Fitting a helical minibinder to a quinoa TF-B3 domain

How does a small helical protein hold on to a surface where nonpolar side chains lie among charged ones? It must cover the first kind without burying the second unpaired, and it must do so across both strands and loops. That is the problem posed by our target, a TF-B3 domain-containing protein from Chenopodium quinoa. All structures and binding outcomes here are computed predictions, not measurements.

Target sequence: MELIFTKRLTQTDAETRLSWPTKHMNLLRCSSIDLNRSPNRNDEKLEFKVYDIEGRNAWSLTCTTRRTSKFLKPVISGGWTRFIKDNGLCKNDEIAFYKNMDPASYIDKPFFIGVISKAPQG

Starting binder, 63 residues: MPPPTPEEMEYVNASVRATAYILRRMRKNGATEGRRAFVAMHERSIAKLIPDAEYQRLLKENQ

Here is the predicted structure of the unmutated complex.
């Protein structure tokens, strides 16, 4: 395993969609199904699975970015709001994304996600 | 050991927060193979960047 990044959730991250760091897009491309493979499309849409640190629960996430448009930052949707609900996450909670480096399992379980802090409620 | 760069220190602080959280989960909900493996991964990464005494101090601060 290797930690990719952590993020303290914004209100938008906790309610609708996660802003994905652009510098980490290559990791998604290597381990995702590209749903928009037509060269005539000007946006990129990737589907990938993420597992909890136990490897028991999974969420199918979708990353959307534009290759040539005014969208400057990739966003994660799909099962993201389900992940938020399942883990009781709110604004200012912190998550960690991990890459699976194990050749025996990384095809089936390419990414892991964990909660790494809970913001005080008051 | 050279001091960490600001980016390395940001990574260390994030790894320490993650370790402290997982250790709290292990105390409350039990140790599992997954929890132990993720703690071990974080501790290996931290050990490359700071001395153990500094790690233990940071870990205590994040309890």
């Amino acid at each position: 395993m290797e930690l990719i990044f952590t993020k303290r959730l914004t209100q938008t991250d906790a309610e609708t969609r996660l802003s994905w760091p652009t510098k980490h897009m290559n990791l998604l491309r290597c381990s995702s199904i590209d749903l928009n493979r037509s060269p005539n499309r000007n946006d990129e849409k990737l589907e990938f699975k993420v597992y909890d640190i136990e490897g028991r629960n999974a969420w199918s996430l979708t990353c959307t970015t534009r290759r040539t448009s005014k969208f400057l930052k990739p966003v994660i949707s799909g099962g993201w709001t389900r992940f938020i609900k399942d883990n009781g996450l709110c604004k200012n909670d912190e998550i960690a994304f991990y890459k699976n480096m194990d050749p025996a399992s990384y095809i089936d379980k390419p990414f892991f996600i964990g909660v790494i802090s809970k913001a005080p409620q008051g | 050991m050279p001091p960490p760069t600001p980016e390395e220190m940001e990574y260390v602080n994030a790894s320490v927060r993650a370790t402290a959280y997982i250790l709290r989960r292990m105390r409350k909900n039990g140790a599992t193979e997954g929890r132990r493996a993720f703690v071990a991964m974080h501790e290996r990464s931290i050990a490359k960047l700071i001395p153990d005494a500094e790690y233990q101090r940071l870990l205590k601060e994040n309890q």

In the starting model, the binder's first helix lays Y11, A14, A18, Y21 and I22 against the target's L3, T6, V115, I116 and I53. Its second helix brings F38, M41 and H42 to the area around target Y98. Binder R17 and R35 form salt bridges with target E94 and E54, respectively. Each step makes substitutions in the parent sequence, the best design so far, and is judged against it.

What happens if we change R to H at position 17, A to Y at position 18 and R to K at position 35?

Result: The combination is predicted to be strongly deleterious, and we keep the parent sequence. The variant has no reliable placement on the target. Mostly uncharged histidine may forfeit the salt bridge to target E94, tyrosine may crowd target I116, and lysine has less reach toward target E54, but we cannot separate these effects.

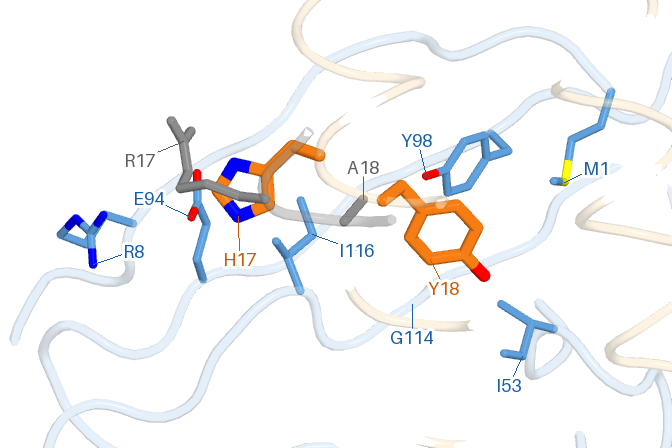
A to Y at position 18 and R to H at position 17 near target R8, E94 and I116, with old side chains gray, new ones orange and target residues blue. The close-ups each come from a single predicted structure, whose polar contacts are dashed; the description keeps to bonds found in a majority of the models.

What about G to L at position 34, S to Q at position 45 and A to E at position 53?

Result: This set is predicted to be beneficial and becomes the parent sequence. In the second helix, G34 only grazed target I53 and E54, whereas leucine rests against both. Binder positions 45 and 53 make no lasting target contact before or after. Added nonpolar contact at 34 is a plausible cause, though it is not tested alone.

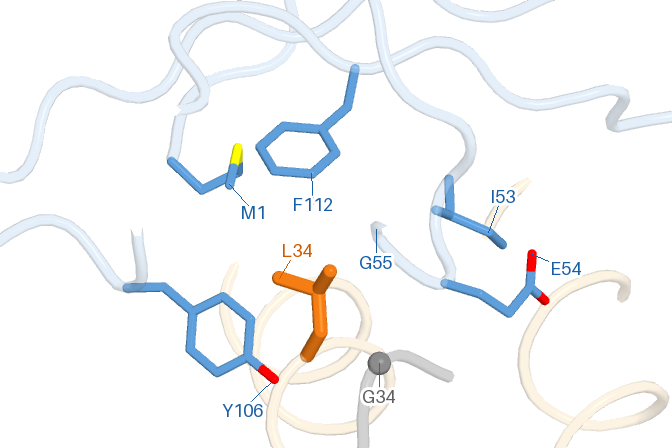
G to L at position 34, with target I53, E54, G55 and F112.

How do Y to R at position 21, L to F at position 34 and R to Q at position 35 fare together?

Result: They are predicted to be strongly deleterious and are dropped. No dependable bound arrangement emerges. The set puts a charge where tyrosine covered target V115 and I116, enlarges the side chain beside target I53 and removes the charge paired with target E54. Any of these could contribute.

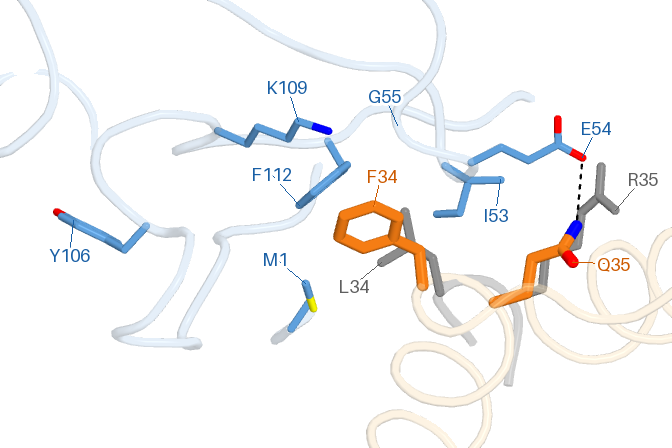
L to F at position 34 and R to Q at position 35, with target I53, E54 and F112.

Suppose we change I to M at position 22 and L to F at position 34?

Result: This pair is also predicted to be strongly deleterious, so the parent sequence stands. Both original side chains lean on target I53, and the variant cannot be placed with confidence. Both replacements are nonpolar, so shape may be the trouble. F34 recurs from the previous step, which casts suspicion on the ring without isolating it.

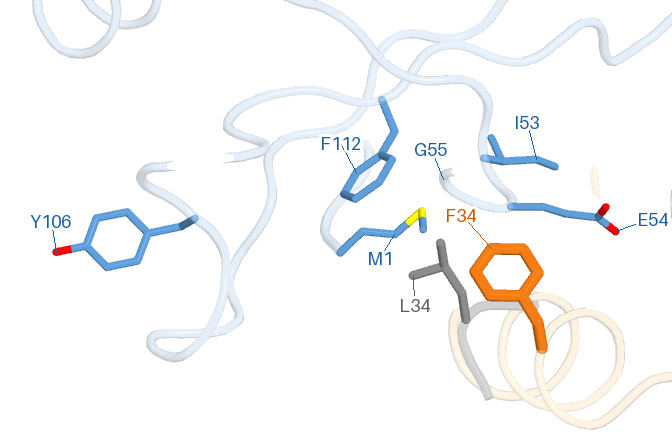
L to F at position 34, with target M1, I53, E54 and F112.

What does A to P at position 31, in the loop between the first two helices, do?

Result: The substitution is predicted to be beneficial, and we carry it forward. Neither residue touches the target consistently, and binder R17 and H42 lose some packing on target E94 and L3. The contacts do not explain the gain, although proline may stiffen the loop in a useful shape.

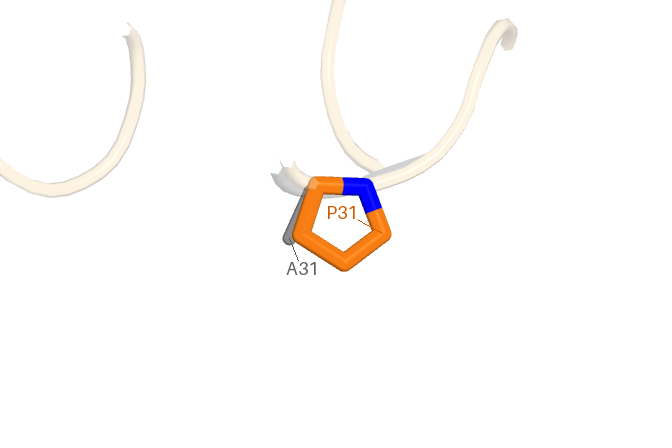
A to P at position 31, with no target residue near enough to be drawn.

And A to K at position 18, in the first helix?

Result: On its own, it is predicted to be strongly deleterious and is discarded. Alanine sits against target I116, while the lysine variant finds no trustworthy binding position. This nonpolar spot probably lacks room for a long side chain, and burying a charge would add to the cost.

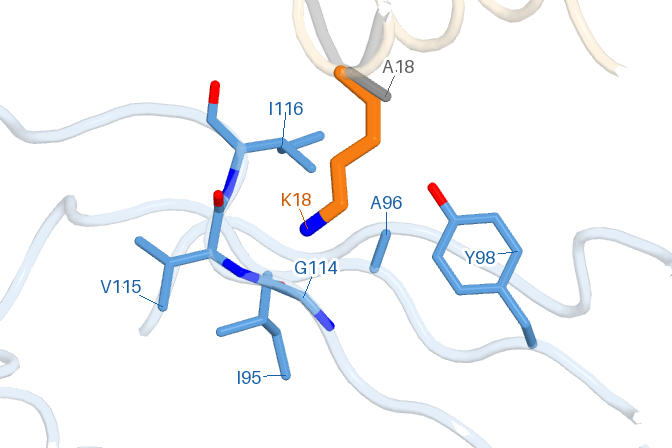
A to K at position 18, overlaid on the earlier design's pose, with target A96, Y98, V115 and I116.

What follows from Y to F at position 21 with R to S at position 35?

Result: The pair is predicted to be beneficial, and both join the parent sequence. Phenylalanine covers target V115 and I116 as tyrosine did. Serine gives up the salt bridge to target E54 and just brushes target I53. Binder E33 and L34 now reach target Y106 and I107, while binder A14 loosens from target T6. A smaller residue at 35 may let the second helix settle differently.

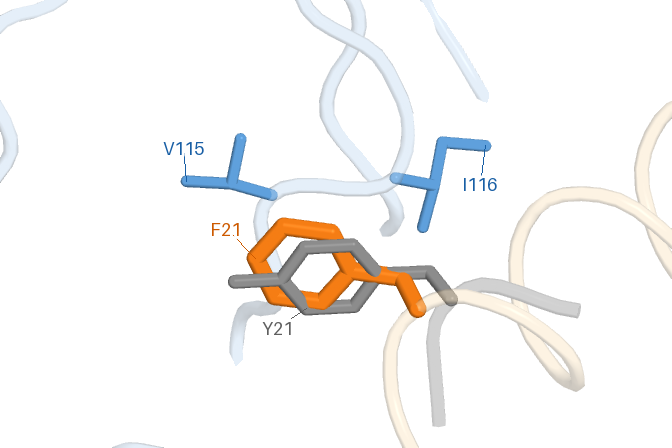
Y to F at position 21, with target V115 and I116.

Now, what of A to K at position 14 and L to I at position 34?

Result: These are predicted to be beneficial together and are kept. Alanine scarcely reached target T6, but lysine lies along it and makes a hydrogen bond. Isoleucine retains leucine's contacts with target E54, I107 and F112, though not I53. Binder N29, T32 and S35 gain hydrogen bonds, each involving backbone atoms, with target R56, E54 and I53, respectively. Either substitution could be responsible.

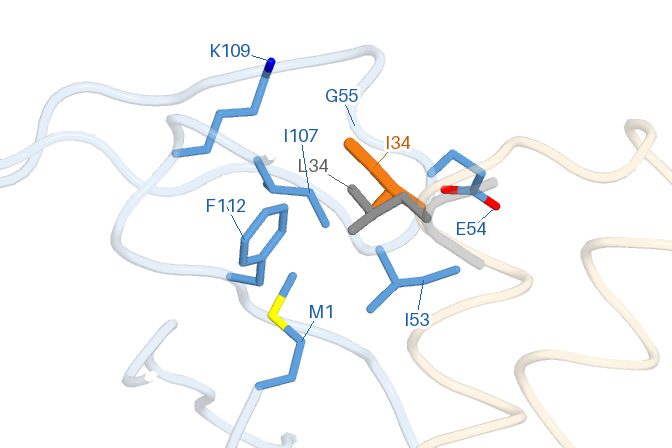
L to I at position 34, with target I53, E54, I107 and F112.

What if we change F to L at position 38, in the second helix?

Result: This single substitution is predicted to be beneficial and enters the parent sequence. Leucine keeps the ring's contacts with target M1, I53 and Y98 but loses F112. Binder R25 and I34 gain packing on target I53 as S35 loses it, and binder E33 reaches target I107. The smaller side chain may let its neighbors fit more closely.

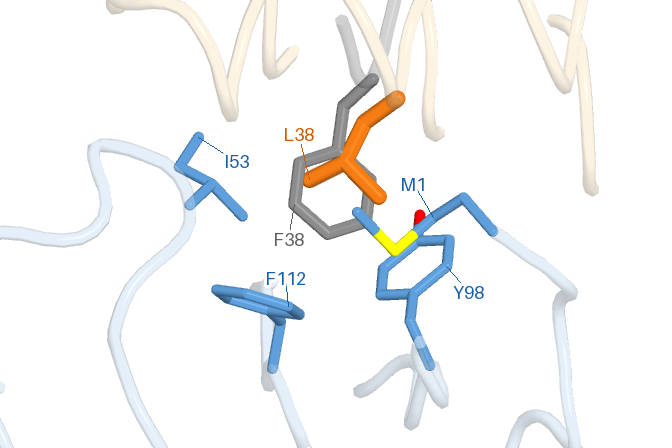
F to L at position 38, with target M1, I53, Y98 and F112.

How does the design respond to F to Y at position 21 and S to T at position 35?

Result: The pair is predicted to be neutral and is not adopted. Tyrosine adds contacts with target I53 and G114 and a hydrogen bond to the backbone of target V115. Threonine rests on target I53, but the hydrogen bonds from binder positions 29, 32 and 35 to the backbone-bonded loop partners R56, E54 and I53 of the target disappear. Gains and losses may cancel.

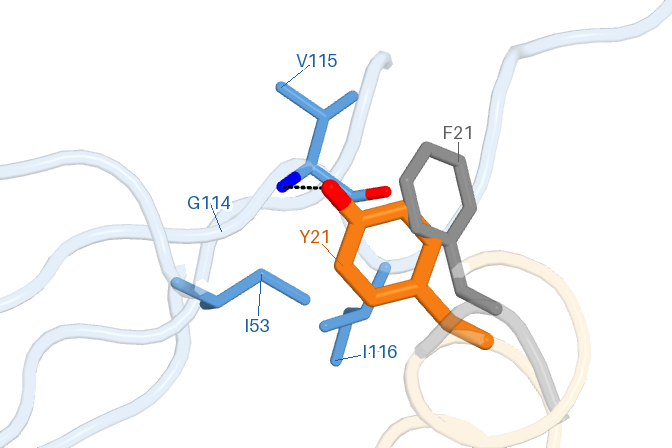
F to Y at position 21, with target I53, G114, V115 and I116.

What about A to K at position 18 alongside I to F at position 22?

Result: The outcome is predicted to be strongly deleterious, and the parent sequence stays. The original residues meet target I116 and I53, but the variant yields no credible complex. K18 alone did much the same in an earlier background, so we learn little about F22.

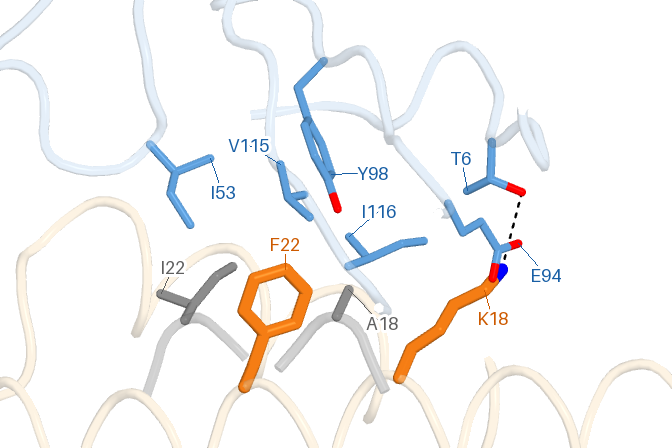
I to F at position 22 and A to K at position 18, with target I53, Y98 and I116.

What does F to Y at position 21 do by itself?

Result: It is predicted to be neutral, so F21 remains. Both rings cover target V115 and I116, and the hydroxyl makes no steady bond here. This suggests that the earlier gain from F21 with S35 owed more to the serine, though the background has since changed.

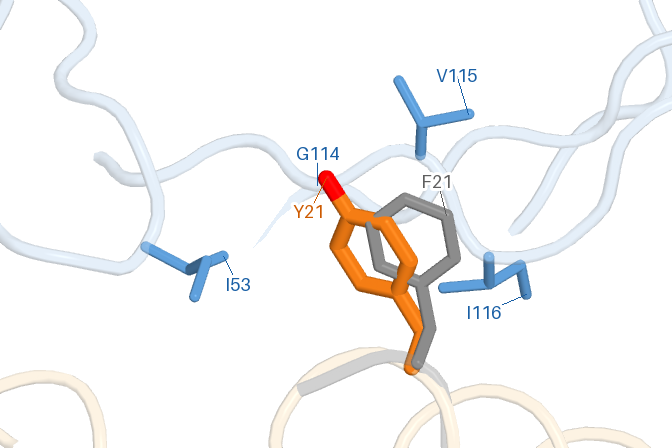
F to Y at position 21, with target I53, G114, V115 and I116.

Suppose we change R to A at position 17 and A to G at position 18?

Result: Together they are predicted to be neutral, and we leave them behind. Both new residues make only glancing contact with target I116. Removing arginine ends its salt bridge with target E94, but also its closeness to the like-charged target R8. Binder K14 takes over both relationships and gives up its hydrogen bond to target T6, which may explain the balance.

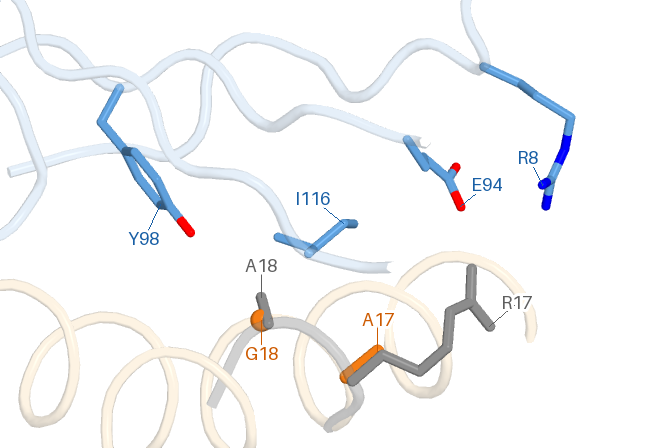
R to A at position 17 and A to G at position 18, with target R8, E94, Y98 and I116.

What happens with E to L at position 33, early in the second helix?

Result: The change is predicted to be neutral, and E33 is retained. Glutamate hydrogen-bonds to target Y106 and lies against Y106 and I107, whereas leucine has no lasting partner. Binder A37 picks up target M1. The glutamate's contacts therefore seem dispensable.

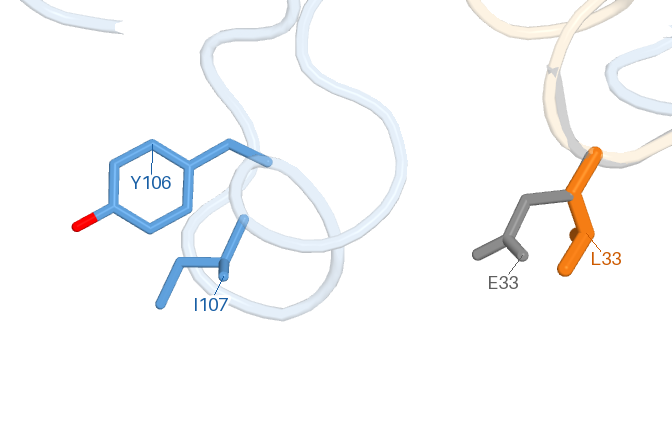
E to L at position 33, with target Y106 and I107.

And P to W at position 31 with E to W at position 33?

Result: This pair is predicted to be strongly deleterious and is set aside. W31 loses proline's faint touch on target R56, W33 trades target Y106 and I107 for M1 and S105, and binder I34 loses target G55 and I107. Since leucine at 33 was tolerated, the missing proline or the bulky rings are likelier causes than the missing glutamate.

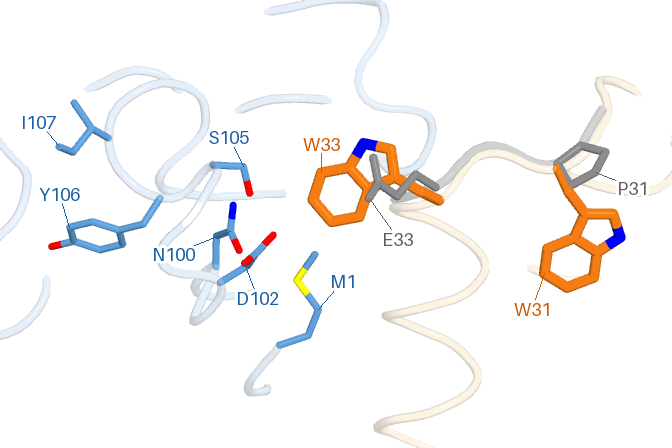
E to W at position 33 and P to W at position 31, with target M1, S105, Y106 and I107.

How does F to M at position 21 compare?

Result: Methionine is predicted to be neutral, leaving the parent sequence unchanged. It covers target V115 and I116 as the ring does, although binder K14 loses its hydrogen bond to target T6. Nonpolar bulk seems to matter more here than aromaticity.

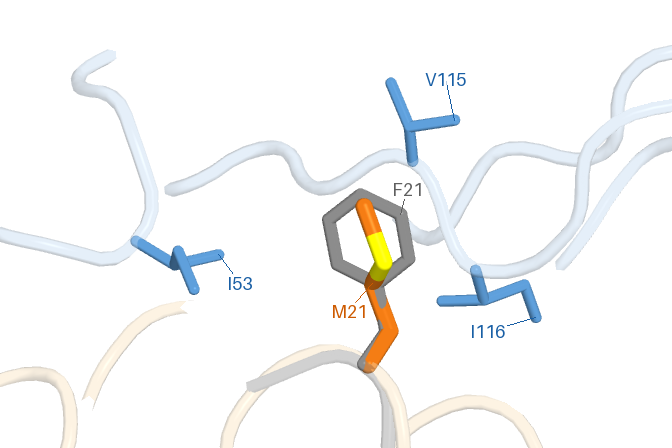
F to M at position 21, with target I53, V115 and I116.

What about K to Y at position 14 and R to D at position 17?

Result: The combination is predicted to be deleterious and is not kept. Tyrosine lies on target T6 and I116 without lysine's hydrogen bond, and binder A18 and E33 lose target I116 and Y106. Aspartate brings a negative charge close to target E94, with no lysine left at 14 to compensate. Repulsion is a reasonable but untested explanation.

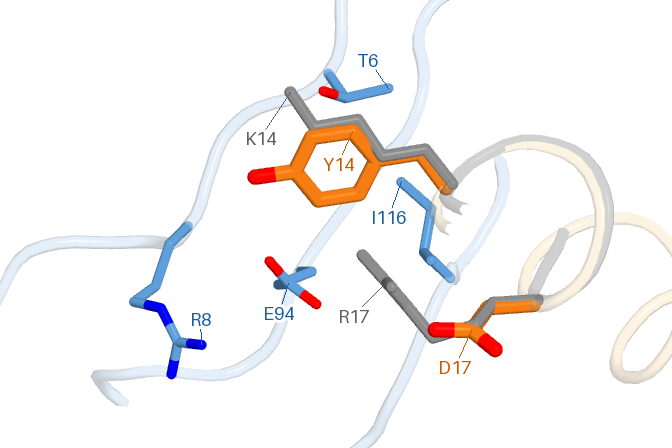
K to Y at position 14 and R to D at position 17, with target T6, R8, E94 and I116.

The best design overall is the parent sequence reached with F to L at position 38. It also carries K14, F21, P31, I34, S35, Q45 and E53. It is predicted to be a large improvement on the start, with a confidently modelled interface.

Final binder sequence: MPPPTPEEMEYVNKSVRATAFILRRMRKNGPTEISRALVAMHERQIAKLIPDEEYQRLLKENQ

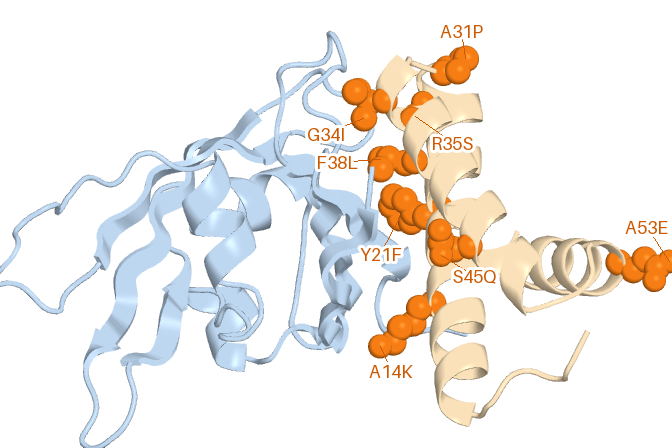
The final complex, with the target pale blue, the binder pale orange and side chains that differ from the start as orange spheres.

So what does this target want from a binder? The predictions favor medium-sized aliphatic side chains around target I53: isoleucine at binder 22, isoleucine or leucine at 34, and leucine at 38. They favor a small residue at 18 against target I116, and F, Y or M at 21 over target V115 and I116. Binder Y11, M41 and H42 complete the contact with target L3 and Y98, though they were never varied.

At the polar edges, the predictions favor proline at binder 31, a small residue such as serine at 35 beside the target's I53 to R56 loop, and a positive charge from binder 14 or 17 near target E94. They argue against lysine at 18. Less certainly, since these came only in combinations, they also disfavor aromatic rings at 18 and 34, arginine at 21, tryptophans at 31 and 33, and an acid facing target E94.